The target is a KTSC domain-containing protein from Flavobacteriaceae, possibly just one domain of it. The site spans helix, strand and loop residues, and the binder is an antibody Fv.

Target sequence: MEKYSNKRGNSPITYFQIENNRIIVQFKEGKSYTYSHLKAGRHHVEQMKTLARTGSGLCAYITQNVRFKYD

Starting design: VH: QVQLVESGPALVKPTQTLTLTCSFSGFSLSDSGTGLSWIRQPPGKALEWLALINFNGDKQYSSSLKTRLTISKDTSKSQVVLTMTNMDPVDTATYYCAREDPIPGDDSGYFALWGRGTLVTVSS VL: QPVLTQPPSASGTPGQRVTISCSGSSSNIGSFDVSWYQQVPGTAPKLLIYGNSNRPSGVPDRFSGSKSATSASLAISGLQSEDEADYYCAALDFSVGIEIVFGGGTKLTVL

The two are predicted to dock like this:
């Protein structure tokens, strides 16, 4: 897993892992959620990859666009 | 004039399936980020979130109750319907529908609009 | 056993300032914004505070919200008899799915 840079300093996201058709997002205390192209949709997953690499805005994106769409 | 109105039976027998309808007016579920939730409150007890259906038809259920719940919408009638199977006396509560709106640029939502609620009693 | 803990009751006299606490954890209040709801007996809940401290239109400025670490607080200054109600906090929680959780509620009595 890669470390989420958390540029704003207030995100509960700690790590992520990017794969071809999914992203795994780890919250503090080790809780992880997987967002796949199948369940969350390709557009959302690709945007989440961008935000994960940027290190800002990923948590808000999840709660607003894919809150329920984890595997 | 934005409005939510819950309807359904006042009395249900144990093991029966409850069907509740939320009729809404003055807004559209096609607005981005808008969702409609069902929330219940047993007499004298706390609020409990049950289910959500959002503008694009995506659904979410309370993890503790998901095997008993089904939510759907009928866009032509401006209605959201909740079914809850295998009712038990502990499910006696006031059932509310509420609109969840996102906070712009924020990581959470809130319930700005609530229906008046409908009391459902589960008793033999 | 609500995920968010509130005192079951609070009281004050007209004109006083009262605070209501909401205690959570790192998976909810420590991670997500808090909202507060007022429920007058026999009526539906009404939004008082969203985004930790924002008041929607129509809510008097004597209601204020704040958050520190894993706890939130609702303050009511200039207490009035119509403030007698139940008060609930709410937040997202990520421990078992990403779901909204409510506090157990606080019954405020105006003496």
């Amino acid at each position: 897993m890669e470390k989420y840079s958390n540029k704003r300093g207030n995100s509960p996201i700690t790590y992520f892992q990017i794969e071809n058709n999914r992203i795994i997002v780890q919250f503090k205390e080790g809780k992880s959620y997987t967002y796949s192209h199948l369940k969350a949709g390709r557009h959302h997953v690709e945007q989440m990859k961008t935000l994960a690499r940027t290190g800002s805005g990923l948590c808000a994106y999840i709660t607003q666009n894919v809150r329920f769409k984890y595997d | 004039q934005v409005q939510l109105v819950e309807s359904g039976p006042a009395l249900v027998k144990p093991t029966q399936t409850l069907t509740l309808t939320c009729s809404f007016s003055g807004f559209s579920l096609s607005d981005s980020g808008t969702g409609l939730s069902w929330i219940r409150q047993p007499p004298g007890k706390a609020l409990e979130w049950l289910a959500l259906i959002n503008f694009n038809g995506d659904k979410q259920y309370s993890s503790s109750l998901k095997t008993r719940l089904t939510i759907s919408k009928d866009t032509s009638k401006s209605q959201v319907v909740l079914t809850m199977t295998n009712m038990d006396p502990v499910d006696t509560a006031t059932y509310y529908c509420a609109r969840e709106d996102p906070i712009p640029g924020d990581d959470s939502g809130y319930f700005a609009l609530w229906g008046r609620g409908t009391l459902v009693t589960v008793s033999s | 056993q609500p995920v968010l803990t509130q005192p079951p009751s609070a009281s004050g006299t007209p004109g006083q300032r009262v605070t209501i606490s909401c205690s959570g954890s790192s998976s909810n209040i420590g991670s997500f914004d808090v909202s507060w709801y007022q429920q007058v007996p026999g009526t539906a809940p009404k939004l008082l505070i969203y985004g930790n401290s924002n008041r929607p239109s129509g809510v008097p400025d004597r209601f204020s919200g704040s958050k520190s670490a894993t706890s939130a607080s609702l303050a009511i200054s200039g207490l009035q008899s119509e403030d007698e109600a139940d008060y609930y906090c709410a937040a997202l929680d990520f421990s078992v799915g990403i779901e909204i959780v409510f506090g157990g509620g606080t019954k405020l009595t105006v003496l």

Numbering runs sequentially along each chain, not by an antibody scheme. Binder residues are marked heavy or light, and all others are the target's. Every structure and outcome here is computed, with nothing measured.

## Variant 1

Problem: What does heavy D107->P do in CDR-H3?

Solution: It brings a large predicted gain and becomes the incumbent, the best design so far. Proline keeps aspartate's packing against target C59 and A60 and its backbone hydrogen bond to T63, and adds packing on T63, although light L92 loses T63 and R67. The ring probably stiffens the loop against this helix.

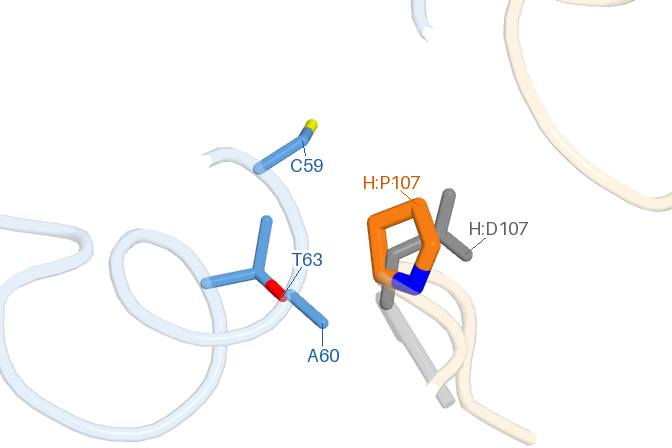
Heavy D107->P beside target C59, A60 and T63, with the old side chain gray, the new one orange and the target residues blue. Here and below, any dashes link polar atoms that lie close in one sampled model; the description keeps to bonds found in a majority of the models.

## Variant 2

Problem: How does heavy P107->L fare at the same position?

Solution: It comes out far behind. Leucine still meets target C59 and A60 but neither packs nor bonds with T63. Heavy L52 also loses F68, and light S31 its hydrogen bond to K28, suggesting that the bulkier residue shifts the binder.

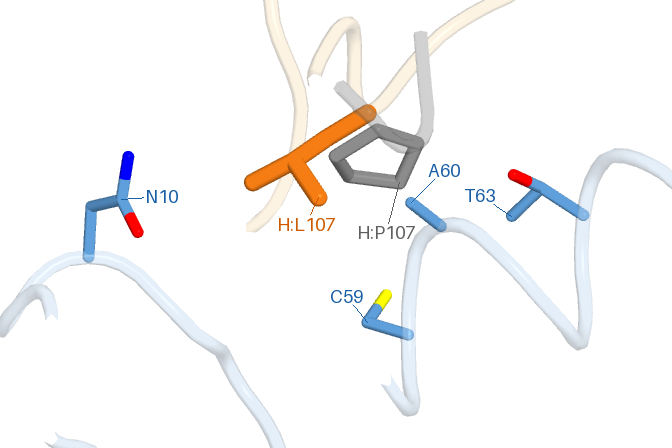
Heavy P107->L with target N10, C59, A60 and T63.

## Variant 3

Problem: What follows from light E99->P in CDR-L3?

Solution: It is superior by the score and is kept. Glutamate has no lasting contact, while proline grazes target R67 and F68. Neighbouring light I98 gains a backbone hydrogen bond to R67, so proline may act by shaping the loop.

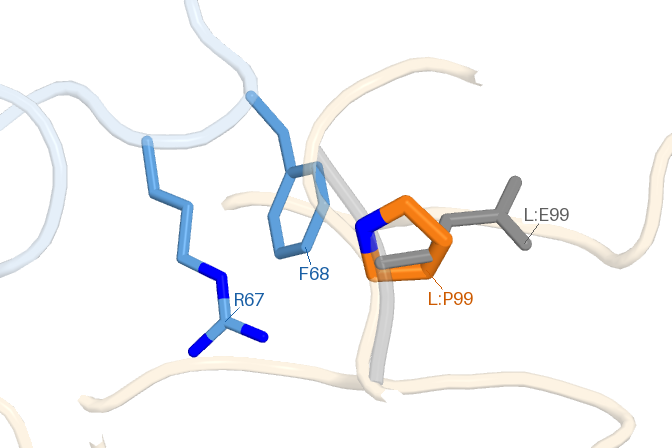
Light E99->P with target R67 and F68.

## Variant 4

Problem: What about heavy K59->R + heavy E100->H, in CDR-H2 and CDR-H3?

Solution: The pair is a large predicted loss. In the incumbent, heavy K59 only brushes target F68, while heavy E100 forms a salt bridge with R67. The variant cannot be placed reliably. Losing the acid is a plausible cause, but the edits are not separated.

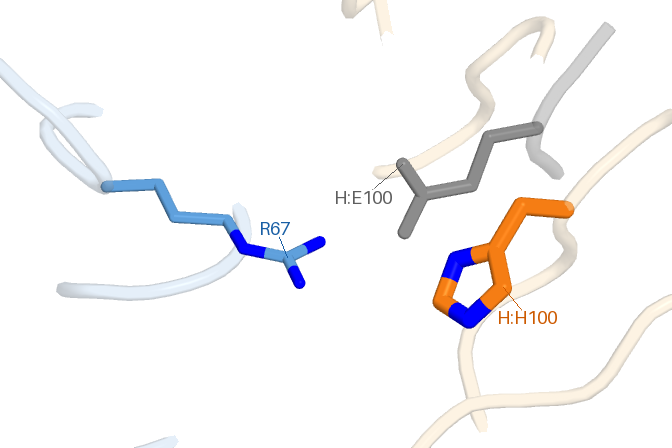
Heavy E100->H with target R67.

## Variant 5

Problem: How does light S26->Y in CDR-L1 compare?

Solution: It is inferior by the score. Tyrosine hydrogen-bonds to target E29 as serine does, and also packs against it. The contacts do not explain the loss.

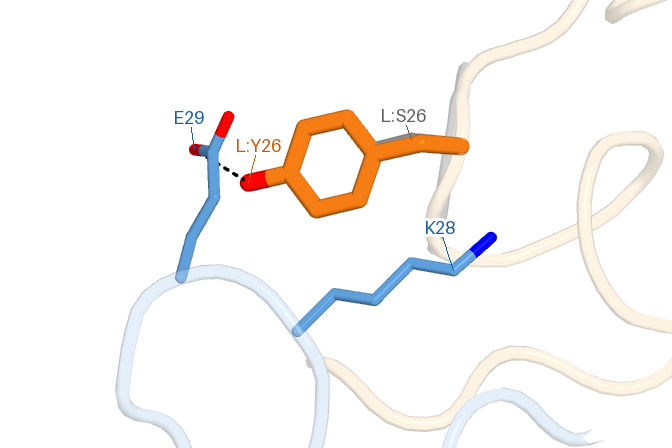
Light S26->Y with target K28 and E29.

## Variant 6

Problem: What comes of light F32->L + light F94->W, in CDR-L1 and CDR-L3?

Solution: The variant falls far behind, with no trustworthy placement. In the incumbent, light F32 rests on target P12 and C59, and light F94 sits among P12, F27, K28 and K31, its backbone bonded to Y33. Tryptophan may be too large there, though either edit could be responsible.

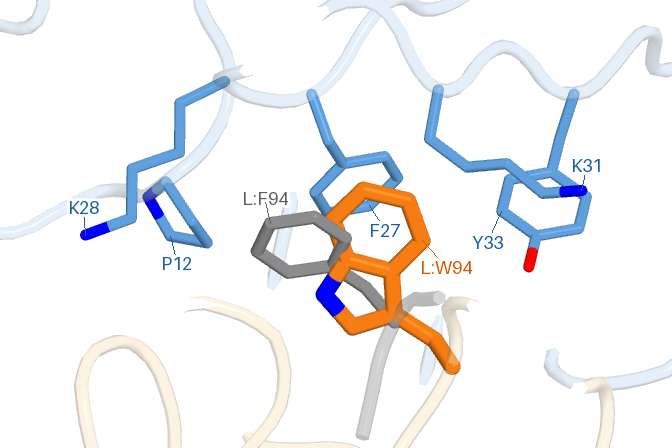
Light F94->W, laid onto the earlier design's pose, with target P12, F27, K28, K31 and Y33.

## Variant 7

Problem: What does light I98->V do in CDR-L3?

Solution: The predicted loss is large. Isoleucine lies against target Y33 and R67 and bonds to R67 through its backbone, whereas valine holds no consistent contact. The extra carbon seems to help seat this loop.

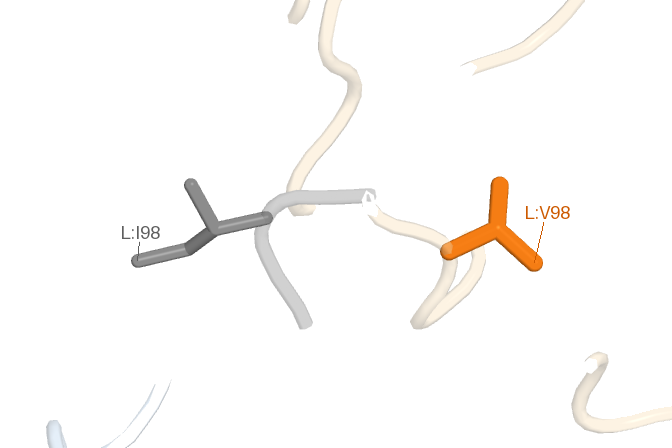
Light I98->V, with the old binder laid onto the new pose and no target residue near enough to draw.

## Variant 8

Problem: How does heavy E100->R in CDR-H3 fare?

Solution: It is far inferior by the score. The acid that pairs with target R67 becomes a positive residue, and no dependable pose emerges. Repulsion between the arginines probably compounds the loss of the salt bridge.

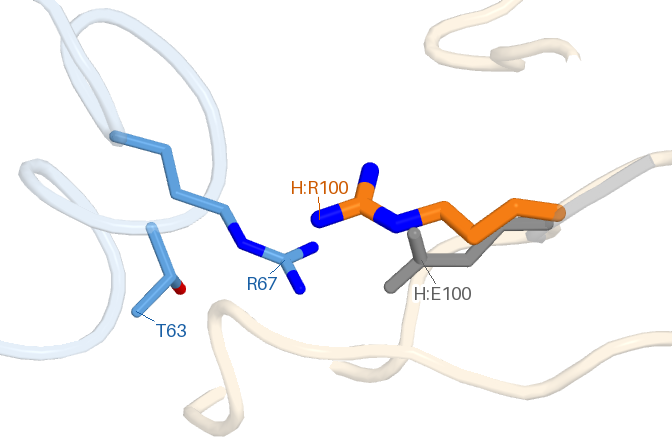
Heavy E100->R, laid onto the earlier design's pose, with target T63 and R67.

## Variant 9

Problem: What happens when heavy P107->D restores the starting residue?

Solution: It comes out far behind in the prediction. Aspartate keeps target C59, A60 and the backbone bond to T63, but stops packing against T63. With leucine also trailing, proline's compact, rigid ring looks like the useful feature.

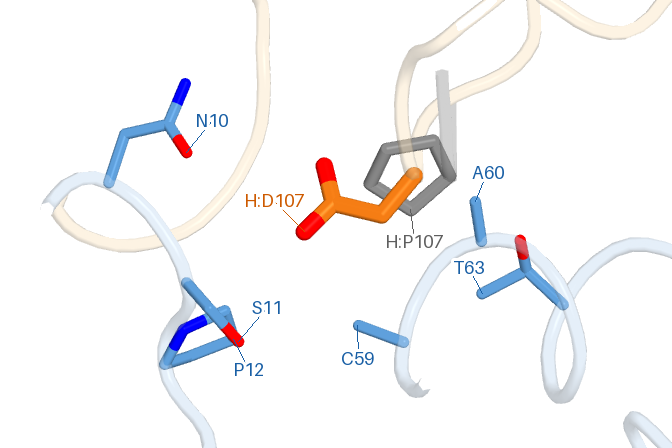
Heavy P107->D with target N10, S11, P12, C59, A60 and T63.

## Variant 10

Problem: What is the effect of light F94->I in CDR-L3?

Solution: A large predicted loss follows. Isoleucine retains target F27 but gives up P12, K28, K31 and the backbone bond to Y33. Hydrogen bonds from heavy N56 to N65, light S31 to K28 and light G97 to Y33 also vanish. The flat ring apparently fills this patch better than a branched chain.

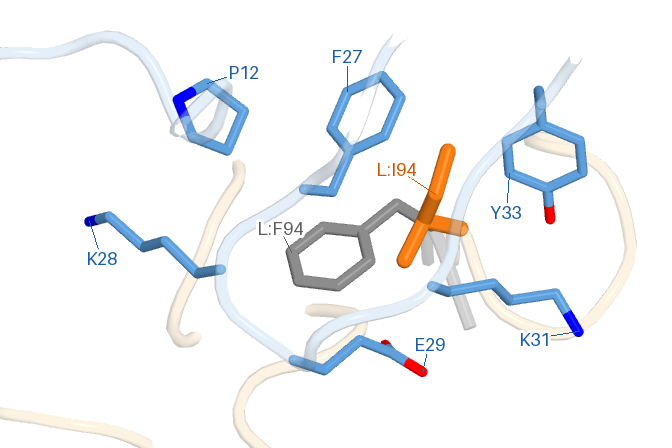
Light F94->I with target P12, F27, K28, E29, K31 and Y33.

## Variant 11

Problem: How does heavy S32->I + heavy D106->S, in CDR-H1 and CDR-H3, compare?

Solution: It comes out ahead, and both edits carry forward. Before and after, heavy position 32 skims target Q64 and N65, and heavy position 106 bonds to Q64 through its backbone. These unchanged contacts leave the gain unexplained, and neither edit can be credited alone.

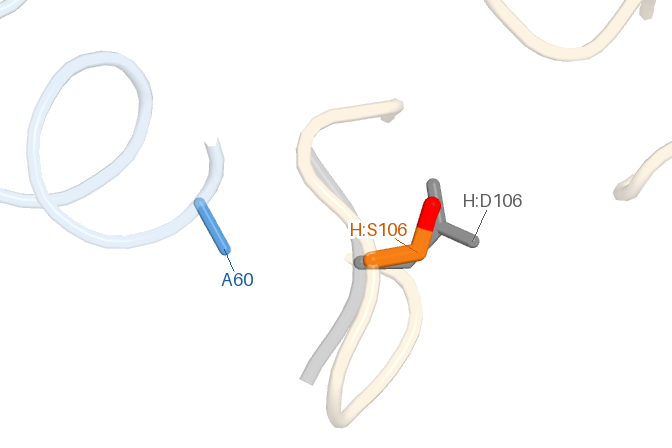
Heavy D106->S with target A60.

## Variant 12

Problem: What does heavy E100->Q do in CDR-H3?

Solution: By the score it is far inferior. Glutamine is similar in size but uncharged, and the salt bridge to target R67 dwindles to a faint touch. Other heavy-chain contacts rearrange around Q64, N65 and F68, and heavy D58 stops packing against K69. Together with the histidine and arginine results, this points to a need for negative charge.

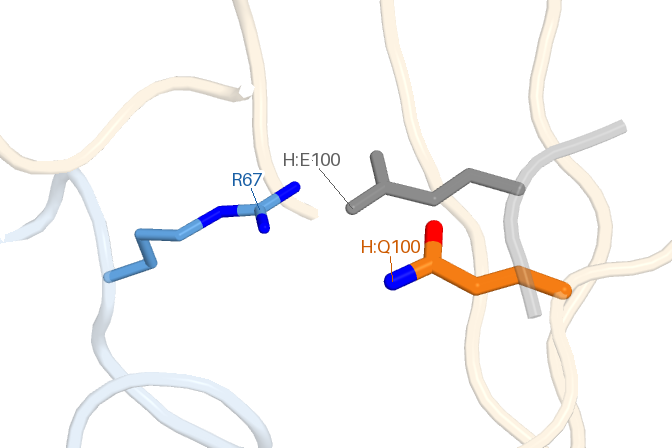
Heavy E100->Q with target R67.

## Variant 13

Problem: What about heavy N54->D in CDR-H2?

Solution: It lands far behind the incumbent. Asparagine makes only glancing contact with target R67 and F68, yet aspartate leaves the pose uncertain. A charge may be costly to bury here, but the contacts cannot settle that.

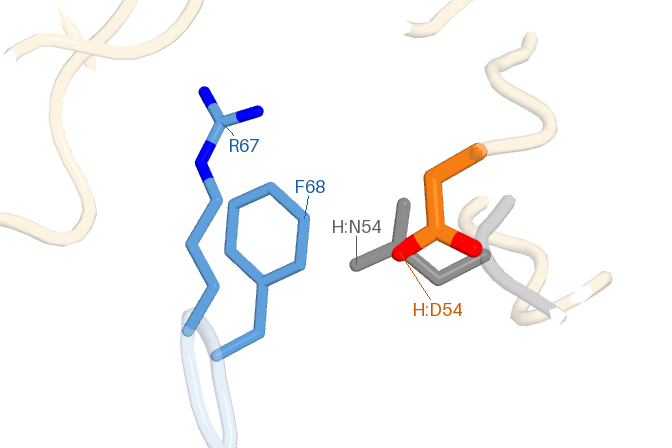
Heavy N54->D with target R67 and F68.

## Variant 14

Problem: How does light F94->I fare now that heavy I32 and heavy S106 are present?

Solution: It is again a large predicted loss. Isoleucine keeps target F27 and, this time, the backbone bond to Y33, but loses P12, K28 and K31. Light S31 also loses its bond to K28. New packing of heavy I32 on Q64 and light S26 on E29 does not compensate, which suggests the ring's own packing matters.

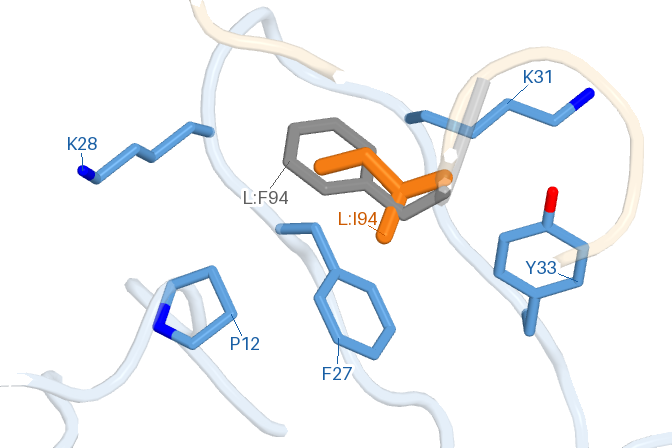
Light F94->I with target P12, F27, K28, K31 and Y33.

## Variant 15

Problem: What follows from heavy G109->H in CDR-H3?

Solution: It is superior by the score and becomes the incumbent. Where glycine makes no stable contact, histidine packs against target T63 and R67 and hydrogen-bonds to R67 and the T63 backbone. Heavy I32 also settles against Q64. These additions appear to outweigh lost packing of heavy P107 on T63, light F32 on P12 and light I98 on Y33.

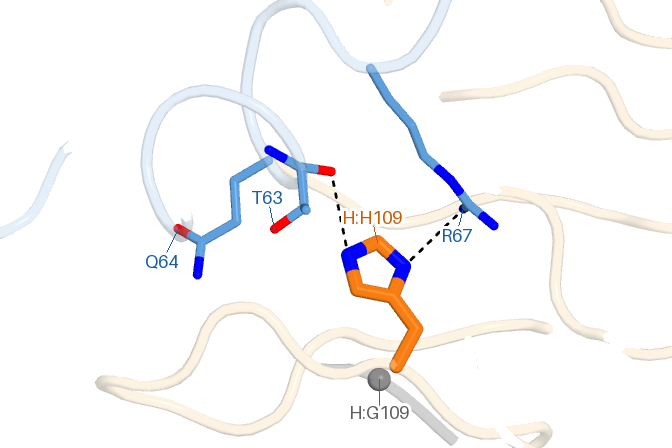
Heavy G109->H with target T63, Q64 and R67.

## Variant 16

Problem: What does heavy Q60->H do in CDR-H2?

Solution: It comes out about level, so the incumbent stays. Histidine leans on target F68 as glutamine does, and a new backbone bond from light G97 to Y70 brings no clear advantage.

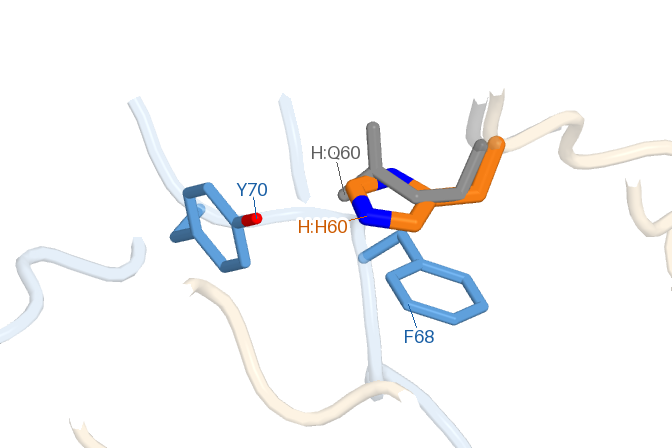
Heavy Q60->H with target F68 and Y70.

## The resulting design

Variant 15 is the best overall, far ahead of the start and with a confidently predicted interface. It carries heavy S32->I + heavy D106->S + heavy D107->P + heavy G109->H + light E99->P.

Final design: VH: QVQLVESGPALVKPTQTLTLTCSFSGFSLSDIGTGLSWIRQPPGKALEWLALINFNGDKQYSSSLKTRLTISKDTSKSQVVLTMTNMDPVDTATYYCAREDPIPGSPSHYFALWGRGTLVTVSS VL: QPVLTQPPSASGTPGQRVTISCSGSSSNIGSFDVSWYQQVPGTAPKLLIYGNSNRPSGVPDRFSGSKSATSASLAISGLQSEDEADYYCAALDFSVGIPIVFGGGTKLTVL

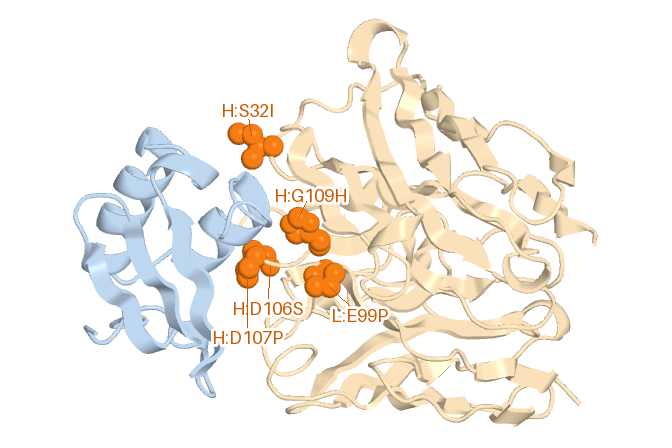
The whole final complex, with the target pale blue, the binder pale orange and side chains that differ from the start as orange spheres.

## What this target wants

The predictions favor surrounding target R67 with an acid at heavy 100, a hydrogen-bonding histidine at heavy 109 and isoleucine at light 98. They favor phenylalanine at light 94 for the patch formed by P12, F27, K28 and K31. Proline is preferred at heavy 107, against the helix bearing C59, A60 and T63, and at light 99, probably for loop shape.

They disfavor neutralizing or reversing the charge of heavy E100, shortening light I98, replacing light F94 or heavy P107, and placing aspartate at heavy 54 or tyrosine at light 26. An added contact alone does not ensure better predicted binding.